Antibody substitutions on the strands of a UPF0235 protein

The surface this antibody covers is mostly beta strand, with aromatic, polar and charged side chains lying close together and loops and helices at its margins. It belongs to the bacterial UPF0235 protein HZ993_11205. All structures and binding outcomes here are computed, not measured.

Target sequence: MTPSRPRNATGDTFFAWDGDTLVVNILGKPAASKDAIGKPMGTQLKVSVTAAPKDGKATDHMVRFLAPLFGVAVADIEVVFGQESIHKQLRIKAPKKLPAVFSV

Starting antibody Fv: VH: QVQLQQSAAELARPGASVKMSCKASGYTFAFSKMHWVKQRPGQGLEWIGYILASMDVAEYNQNFKDKTTLTADKSSSTAYMQLNSLTSEDSAVYYCARDRGRFRLDYWGQGTLVTVSA VL: DIVLTQSPASLAVSLGQRATISCRASESLILKGKNYLNWFQQTPGQPPKLLIYGASNLASGVPARFSGSGSGTDFSLNIHPMEEDDTAMYFCQQGVKSPVTFGGGTKLEIK

Folding the sequences together gives this model.
Amino acid sequence: MTPSRPRNATGDTFFAWDGDTLVVNILGKPAASKDAIGKPMGTQLKVSVTAAPKDGKATDHMVRFLAPLFGVAVADIEVVFGQESIHKQLRIKAPKKLPAVFSV
Amino acid sequence: QVQLQQSAAELARPGASVKMSCKASGYTFAFSKMHWVKQRPGQGLEWIGYILASMDVAEYNQNFKDKTTLTADKSSSTAYMQLNSLTSEDSAVYYCARDRGRFRLDYWGQGTLVTVSA
Amino acid sequence: DIVLTQSPASLAVSLGQRATISCRASESLILKGKNYLNWFQQTPGQPPKLLIYGASNLASGVPARFSGSGSGTDFSLNIHPMEEDDTAMYFCQQGVKSPVTFGGGTKLEIK
Repeated sequence: MTPSRPRNATGDTFFAWDGDTLVVNILGKPAASKDAIGKPMGTQLKVSVTAAPKDGKATDHMVRFLAPLFGVAVADIEVVFGQESIHKQLRIKAPKKLPAVFSV
Repeated sequence: QVQLQQSAAELARPGASVKMSCKASGYTFAFSKMHWVKQRPGQGLEWIGYILASMDVAEYNQNFKDKTTLTADKSSSTAYMQLNSLTSEDSAVYYCARDRGRFRLDYWGQGTLVTVSA
Repeated sequence: DIVLTQSPASLAVSLGQRATISCRASESLILKGKNYLNWFQQTPGQPPKLLIYGASNLASGVPARFSGSGSGTDFSLNIHPMEEDDTAMYFCQQGVKSPVTFGGGTKLEIK
């Protein structure tokens, strides 16, 4: 089942669709007390993970955390840039579910 | 249908500046990196850098950091590259190219020829 | 920077035969179990055209006579059967780390 495609809420937003692929700008918060999707911060979505910010492992952890929330496999999420940065972009192929923050 | 339409050829004198454009259509411009690549006549390809308009982020090849400025206008889906302090070494074709992630440059503009004539 | 070395610099192949172009990287192009080596074709007066991404994946609209293989630091582009339209320059490109780098190119023509 393909989820409904929400419109961007403003002219500046943290996501866009490229065909069936969801493209998301992320502001990562490593070493947090829990894994969580936060609120939009300008053109980025805040995402917290418990993993330490070391050798890109926090990003790997984030991808594993996010995959079930979008109803995809880990392999369906590509880190476009920012493997070792808090500023990153993800491409999520054909998500089957969308977290509530994508609902307008 | 993805299209990247680049601005017309430029003829410039040494020491001048030129600003070229790359107008995108057929995809979500602001959320894809736009790369710029230089090719001198009969030579290979040299990466200049990219801009990602949605995050207002640019990354430059160190060799071009002081030579080029990359900008973008989200409302017109247009990327720009300015070349400064032109020399004969800057005479080349300059391409824009869309990135589909991890430096996969899957669609290229037709190129803008810059000729620097002393 | 990752250096990509192509060989041969020039190659002439008879119609219908196999052309093989080599690309060697100065360091591994594997990230997370995937190879990030792309191949481009460029005919005179035209922009580069993506042929192969991820070492072996055929880009959209590219004929099946093109194929890519290899892993790590050693990669090949194969064209079989060679056709007249395949006369062009061919470049490899790494997608592992910045700065983006290209191979020096291989000129392919009909013998």

H: and L: mark the antibody's heavy and light chains, each numbered sequentially, and unprefixed residues are the target's. Every variant is compared with the template, the best design so far.

Problem: Compare the H:phenylalanine 31 to leucine variant with the template. Which is predicted to bind more tightly?

Solution: The template, by far. In CDR-H1, H:Phe31 nestles against Thr13, Phe14, Phe15, Ala16, Val23 and Asn25, and its backbone hydrogen-bonds to Gln89. With leucine, the antibody cannot be placed reliably, suggesting that this patch needs a broad ring.

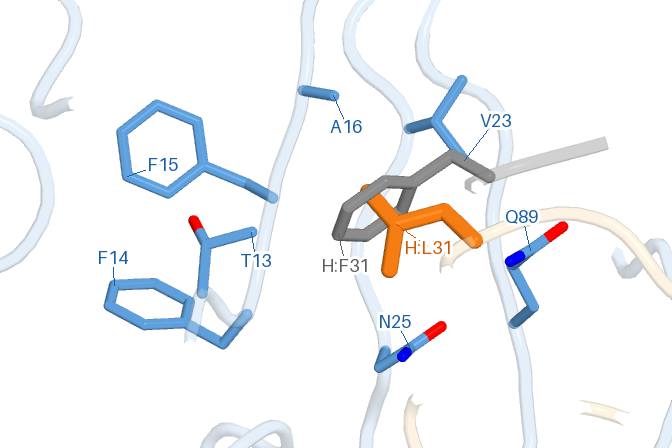
H:phenylalanine 31 to leucine near Phe15, Ala16 and Val23, with the old side chain gray, the new one orange and target residues blue. Here and below, any dashes link polar atoms that lie close in one sampled model; the text goes by what most predictions agree on, which may be fewer bonds.

Problem: Do H:leucine 52 to valine, H:serine 54 to histidine and H:methionine 55 to glutamine make a better or worse predicted binder?

Solution: A much worse one, with no dependable binding position. In the template's CDR-H2, H:Leu52 touches Phe81, H:Ser54 hydrogen-bonds to Asn25 and Thr43, and H:Met55 lies against Asn25, Gln44, Phe81 and His87. Lost hydrophobic contact or crowding could be responsible.

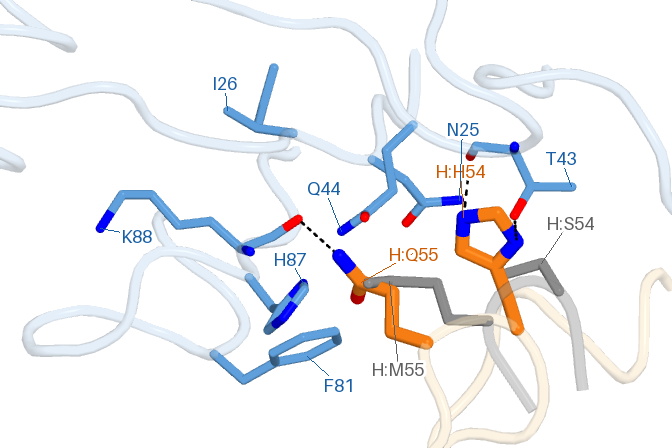
H:methionine 55 to glutamine and H:serine 54 to histidine near Asn25, Thr43 and Phe81.

Problem: If we swap H:leucine 52 to alanine, H:serine 54 to alanine and L:lysine 32 to arginine, does the modelled hold change?

Solution: Yes, it weakens sharply, and the placement becomes uncertain. The alanines remove bulk beside Phe81 and a hydroxyl near Asn25. Arginine keeps the charge that pairs L:Lys32 with Asp60, but its own effect cannot be separated.

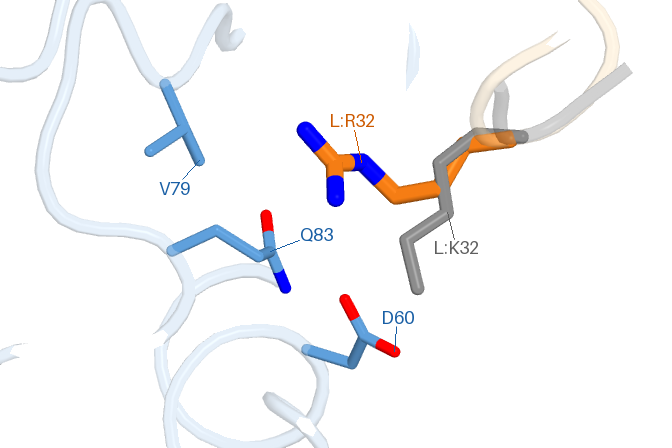
L:lysine 32 to arginine near Asp60 and Gln83, overlaid on the template's pose.

Problem: Does H:arginine 102 to tyrosine reduce predicted affinity?

Solution: No, it seems steady. This CDR-H3 residue still rests against Glu78, and tyrosine adds contact with Val79, including a hydrogen bond to its backbone. The additions bring no clear benefit, so the template stays.

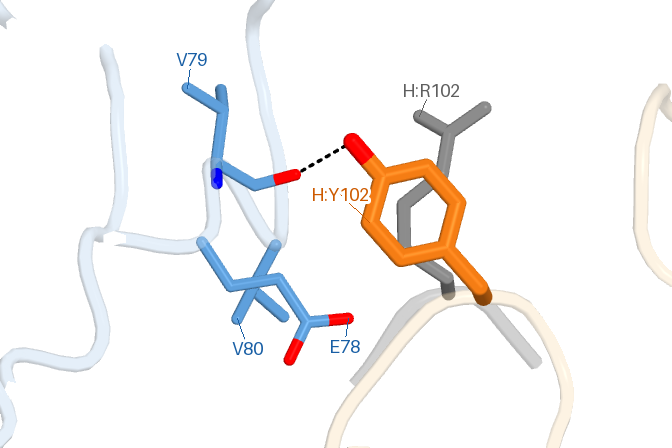
H:arginine 102 to tyrosine beside Glu78, Val79 and Val80.

Problem: Consider H:glycine 101 to arginine. Does it raise, lower or preserve predicted binding?

Solution: It preserves it. Glycine only grazes Glu78 and Val80, whereas arginine forms a salt bridge with Glu78 and presses against the positive Arg91. Attraction and repulsion may cancel, and the template is unchanged.

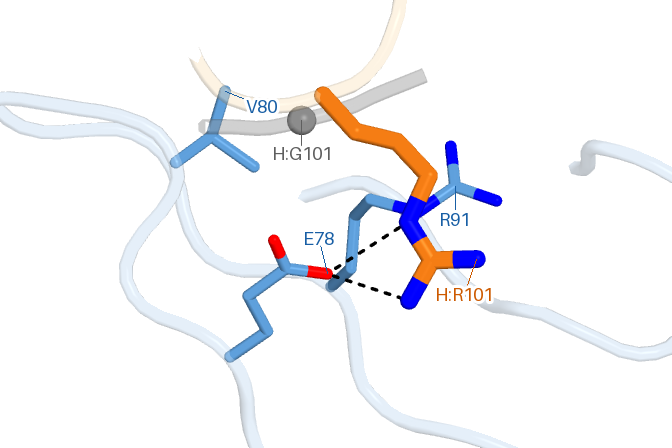
H:glycine 101 to arginine among Glu78, Val80 and Arg91.

Problem: Should I expect H:phenylalanine 31 to threonine, H:leucine 52 to alanine and L:lysine 34 to glycine to boost binding?

Solution: No, expect a steep decline. No convincing complex emerges. L:Lys34 only brushes Ala75, so losing the ring at Phe15 and the leucine at Phe81 seems the likelier cause.

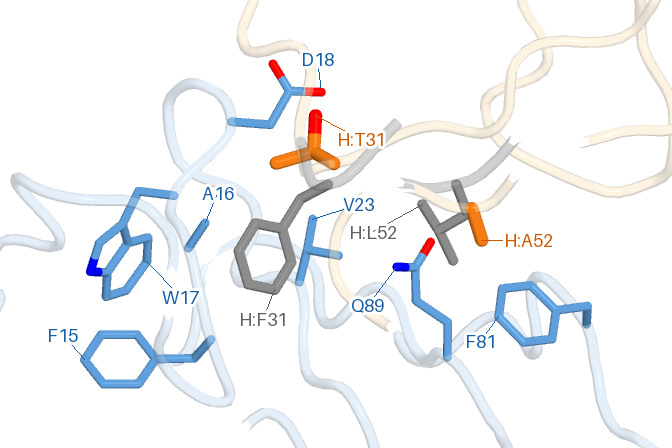
H:phenylalanine 31 to threonine and H:leucine 52 to alanine near Phe15, Val23 and Phe81.

Problem: Which binds more tightly in the model, the template or a variant with H:phenylalanine 31 to isoleucine, H:serine 54 to threonine and H:glycine 101 to leucine?

Solution: The template, by a wide margin. The variant has no trustworthy placement. It adds bulk near Asn25 and Glu78, though removal of the H:Phe31 ring could again be enough.

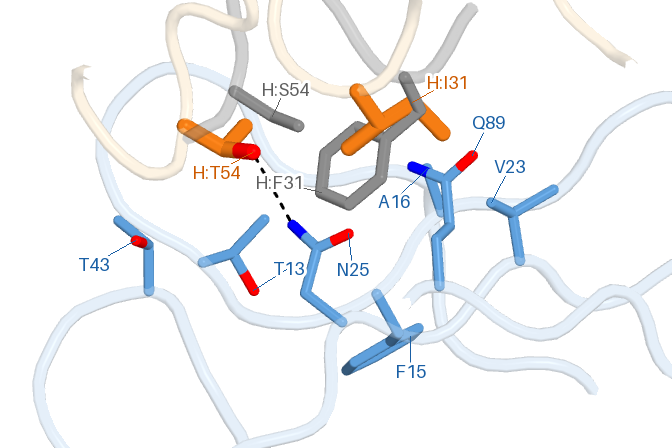
H:phenylalanine 31 to isoleucine and H:serine 54 to threonine near Phe15, Asn25 and Thr43.

Problem: Does H:leucine 52 to phenylalanine make a better or worse predicted binder?

Solution: A better one. The ring keeps the contact with Phe81 and also reaches Gln89, while H:Met55 trades Gln44 for Gln89. A larger aromatic face probably covers this part of the strands more fully. This variant becomes the template.

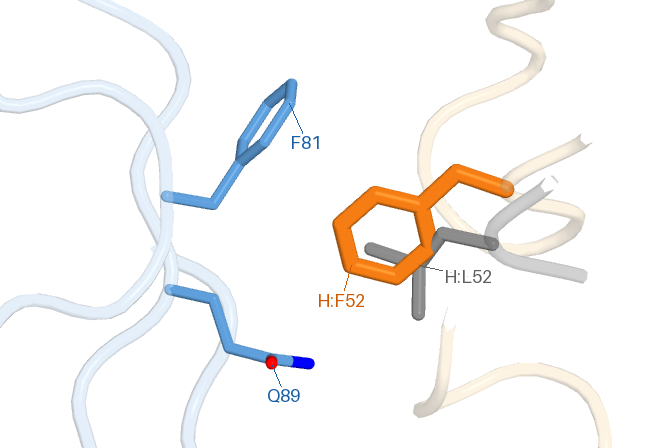
H:leucine 52 to phenylalanine beside Phe81 and Gln89.

Problem: If we swap H:threonine 28 to serine, H:phenylalanine 52 to arginine and H:serine 54 to glycine, does the modelled hold change?

Solution: Yes, it drops greatly, and no position is well supported. The variant trims the residue touching Ala16, replaces the ring beside Phe81 with a charge and removes the hydroxyl near Asn25. Any of these could matter.

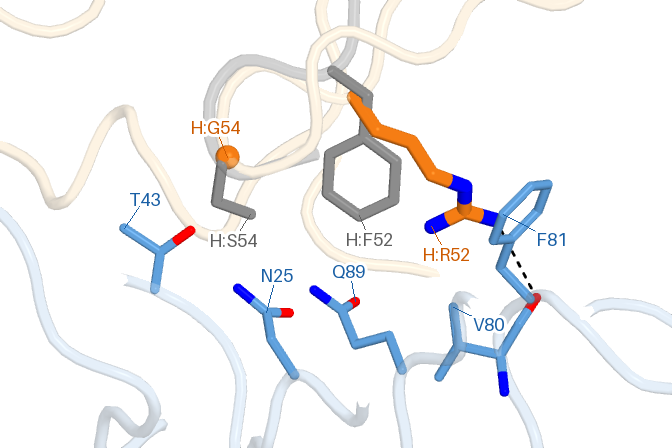
H:phenylalanine 52 to arginine and H:serine 54 to glycine near Asn25, Phe81 and Gln89.

Problem: Does H:aspartate 106 to alanine reduce predicted affinity?

Solution: No, it seems to increase. Neither side chain consistently touches the target, but H:Arg98 gains a salt bridge with Asp18, H:Lys33 hydrogen-bonds to the Val80 backbone, and the H:Arg100 backbone bonds to Arg91. Removing the negative charge may free H:Arg98 or let CDR-H3 settle differently. The alanine joins the template.

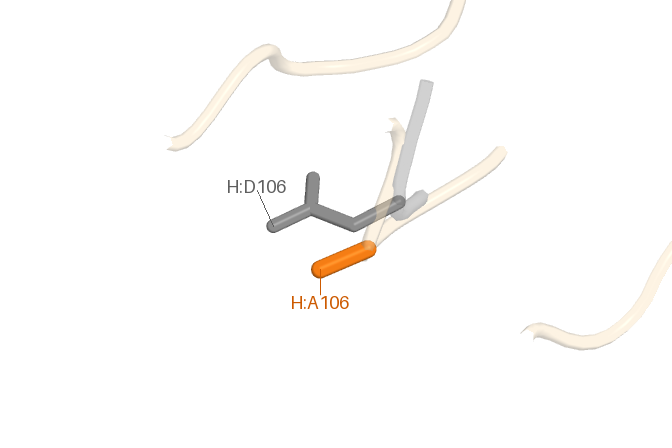
H:aspartate 106 to alanine, with no target residue near enough to draw.

Problem: Consider H:arginine 98 to phenylalanine, H:arginine 102 to tryptophan and H:arginine 104 to leucine. Do they raise, lower or preserve predicted binding?

Solution: They lower it greatly. Tryptophan adds hydrogen bonds to the Val79 and Val80 backbone, and leucine removes a positive charge near Arg91. However, the H:Arg98 salt bridge to Asp18 disappears, as do the recently gained H:Lys33 and H:Arg100 hydrogen bonds. Those losses plausibly outweigh the gains.

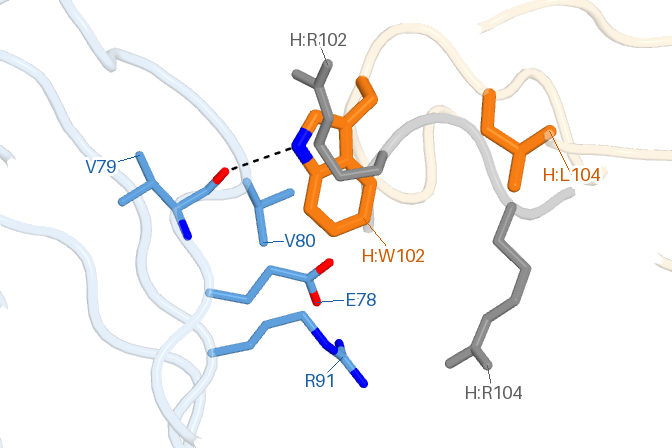
H:arginine 102 to tryptophan and H:arginine 104 to leucine near Glu78, Val80 and Arg91.

Problem: Should I expect H:lysine 33 to aspartate, H:methionine 55 to isoleucine and H:arginine 100 to aspartate to boost binding?

Solution: No, expect a large decline, with no credible placement. H:Arg100 normally pairs with Asp18, which would probably repel an aspartate. The residues at H:33 and H:55, both touching Phe81, also change, so the cause remains open.

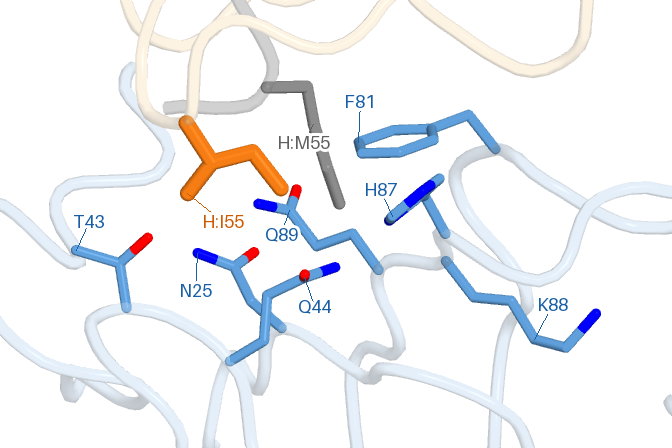
H:methionine 55 to isoleucine near Asn25, Phe81, His87 and Lys88.

Problem: Compare the H:lysine 33 to isoleucine variant with the template. Which is predicted to bind more tightly?

Solution: The template, by far. Isoleucine still touches Phe81, but the hydrogen bond to Val80 goes, along with that between H:Arg100 and Arg91. A short, branched side chain may fit poorly here, although the contacts do not fully explain so large a drop.

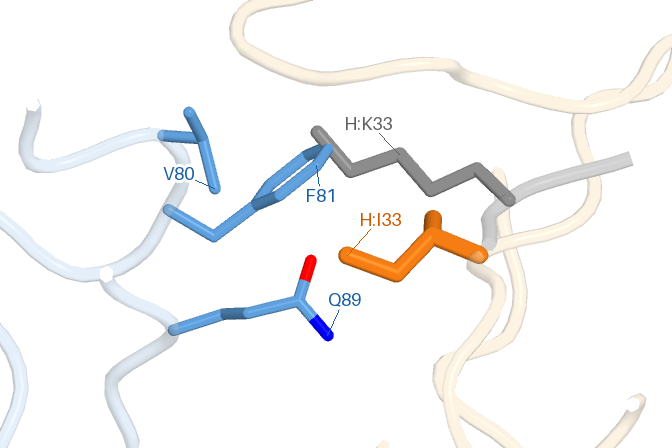
H:lysine 33 to isoleucine near Val80, Phe81 and Gln89.

Problem: Do H:threonine 28 to isoleucine, H:phenylalanine 52 to serine and H:methionine 55 to glutamate make a better or worse predicted binder?

Solution: A far worse one, whose position is unresolved. H:Thr28 gives up the hydroxyl that can bond to Asn8, and two hydrophobic neighbours of Phe81 turn polar, likely leaving its ring poorly covered.

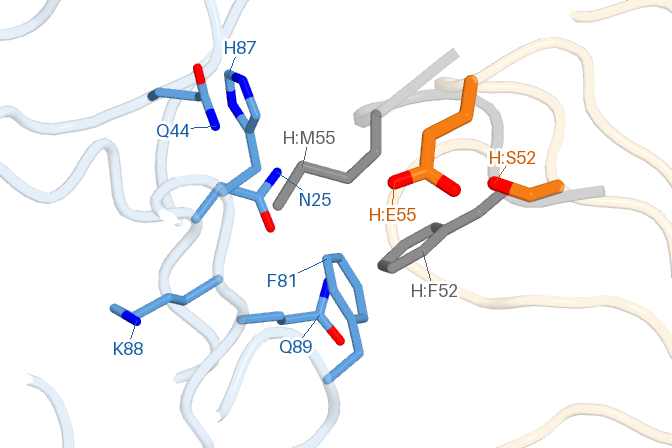
H:methionine 55 to glutamate and H:phenylalanine 52 to serine near Phe81, His87 and Gln89.

Problem: If we swap H:alanine 30 to serine, H:lysine 33 to phenylalanine and H:methionine 55 to tyrosine, does the modelled hold change?

Solution: Yes, it strengthens. H:Tyr55 keeps methionine's contacts and adds hydrogen bonds to Gln44 and the backbones of Ile26 and Lys88. H:Phe33 lies against Phe81 without lysine's bond to Val80, so that bond appears dispensable, and H:Ser30 makes no lasting contact. Tyrosine offers a plausible explanation, but its effect is not isolated. All three enter the template.

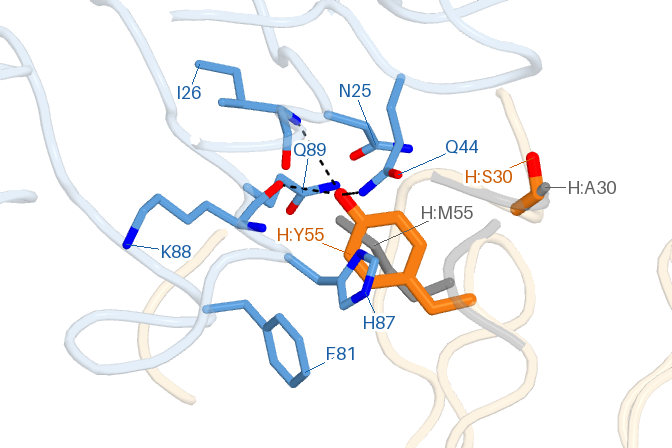
H:methionine 55 to tyrosine and H:alanine 30 to serine, with Ile26, Gln44, Phe81 and Lys88.

Problem: Do H:threonine 28 to aspartate, H:serine 54 to leucine and H:arginine 100 to tyrosine reduce predicted affinity?

Solution: Yes, it seems to fall steeply, and the arrangement becomes unreliable. A charge arrives beside Ala16, leucine cannot hydrogen-bond to Asn25 as serine does, and tyrosine cannot form arginine's salt bridge with Asp18. Each may contribute.

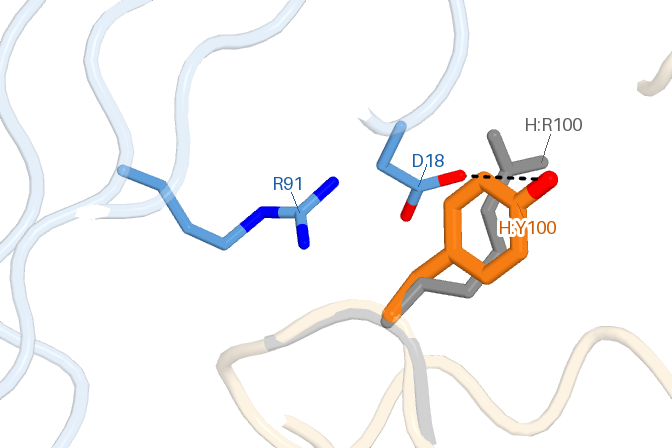
H:arginine 100 to tyrosine near Asp18 and Arg91.

Problem: Consider H:phenylalanine 33 to valine, H:arginine 100 to lysine and L:lysine 34 to threonine. Do they raise, lower or preserve predicted binding?

Solution: They lower it markedly, leaving no clear binding position. Valine offers Phe81 less surface, and threonine may not reach the Ala75 backbone that L:Lys34 now bonds to. Keeping a positive charge at H:100, near Asp18, does not rescue the combination.

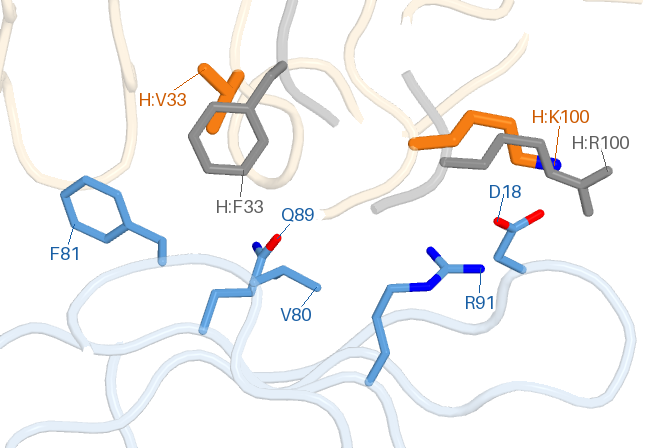
H:arginine 100 to lysine and H:phenylalanine 33 to valine near Asp18, Phe81 and Arg91.

The best design carries H:Ser30, H:Phe33, H:Phe52, H:Tyr55 and H:Ala106. It is predicted to bind far better than the starting antibody, with a confidently modelled interface.

Final antibody Fv: VH: QVQLQQSAAELARPGASVKMSCKASGYTFSFSFMHWVKQRPGQGLEWIGYIFASYDVAEYNQNFKDKTTLTADKSSSTAYMQLNSLTSEDSAVYYCARDRGRFRLAYWGQGTLVTVSA VL: DIVLTQSPASLAVSLGQRATISCRASESLILKGKNYLNWFQQTPGQPPKLLIYGASNLASGVPARFSGSGSGTDFSLNIHPMEEDDTAMYFCQQGVKSPVTFGGGTKLEIK

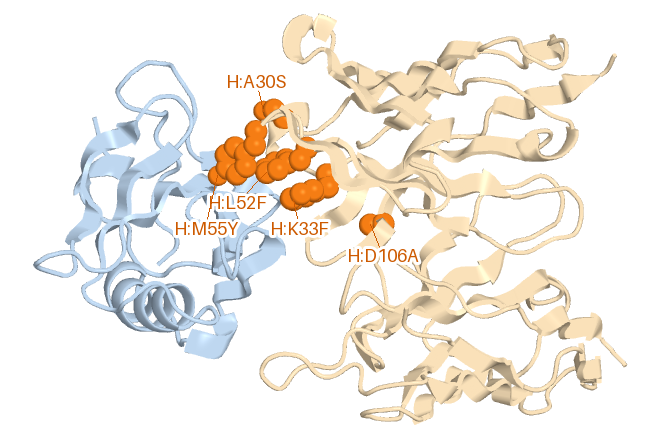
The final complex, with the target pale blue, the antibody pale orange and substituted side chains as orange spheres.

The predictions favor aromatic side chains on two patches of this target. H:Phe31 covers the stretch from Thr13 to Ala16 together with Val23, while H:Phe33, H:Phe52 and H:Tyr55 gather around Phe81, with the tyrosine also supplying hydrogen bonds. Nearby, they favor keeping the small, polar H:Ser54 at Asn25, although it is only ever changed alongside other residues.

The acidic residues are best met with positive charge in these models: H:Arg98 and H:Arg100 at Asp18, and L:Lys32 at Asp60. Alanine is preferred to aspartate at H:106, even without direct contact. The predictions argue against replacing the H:31 ring, putting short, branched residues at H:33, or shrinking the cover over Phe81, and extra contacts around Glu78 bring no clear gain.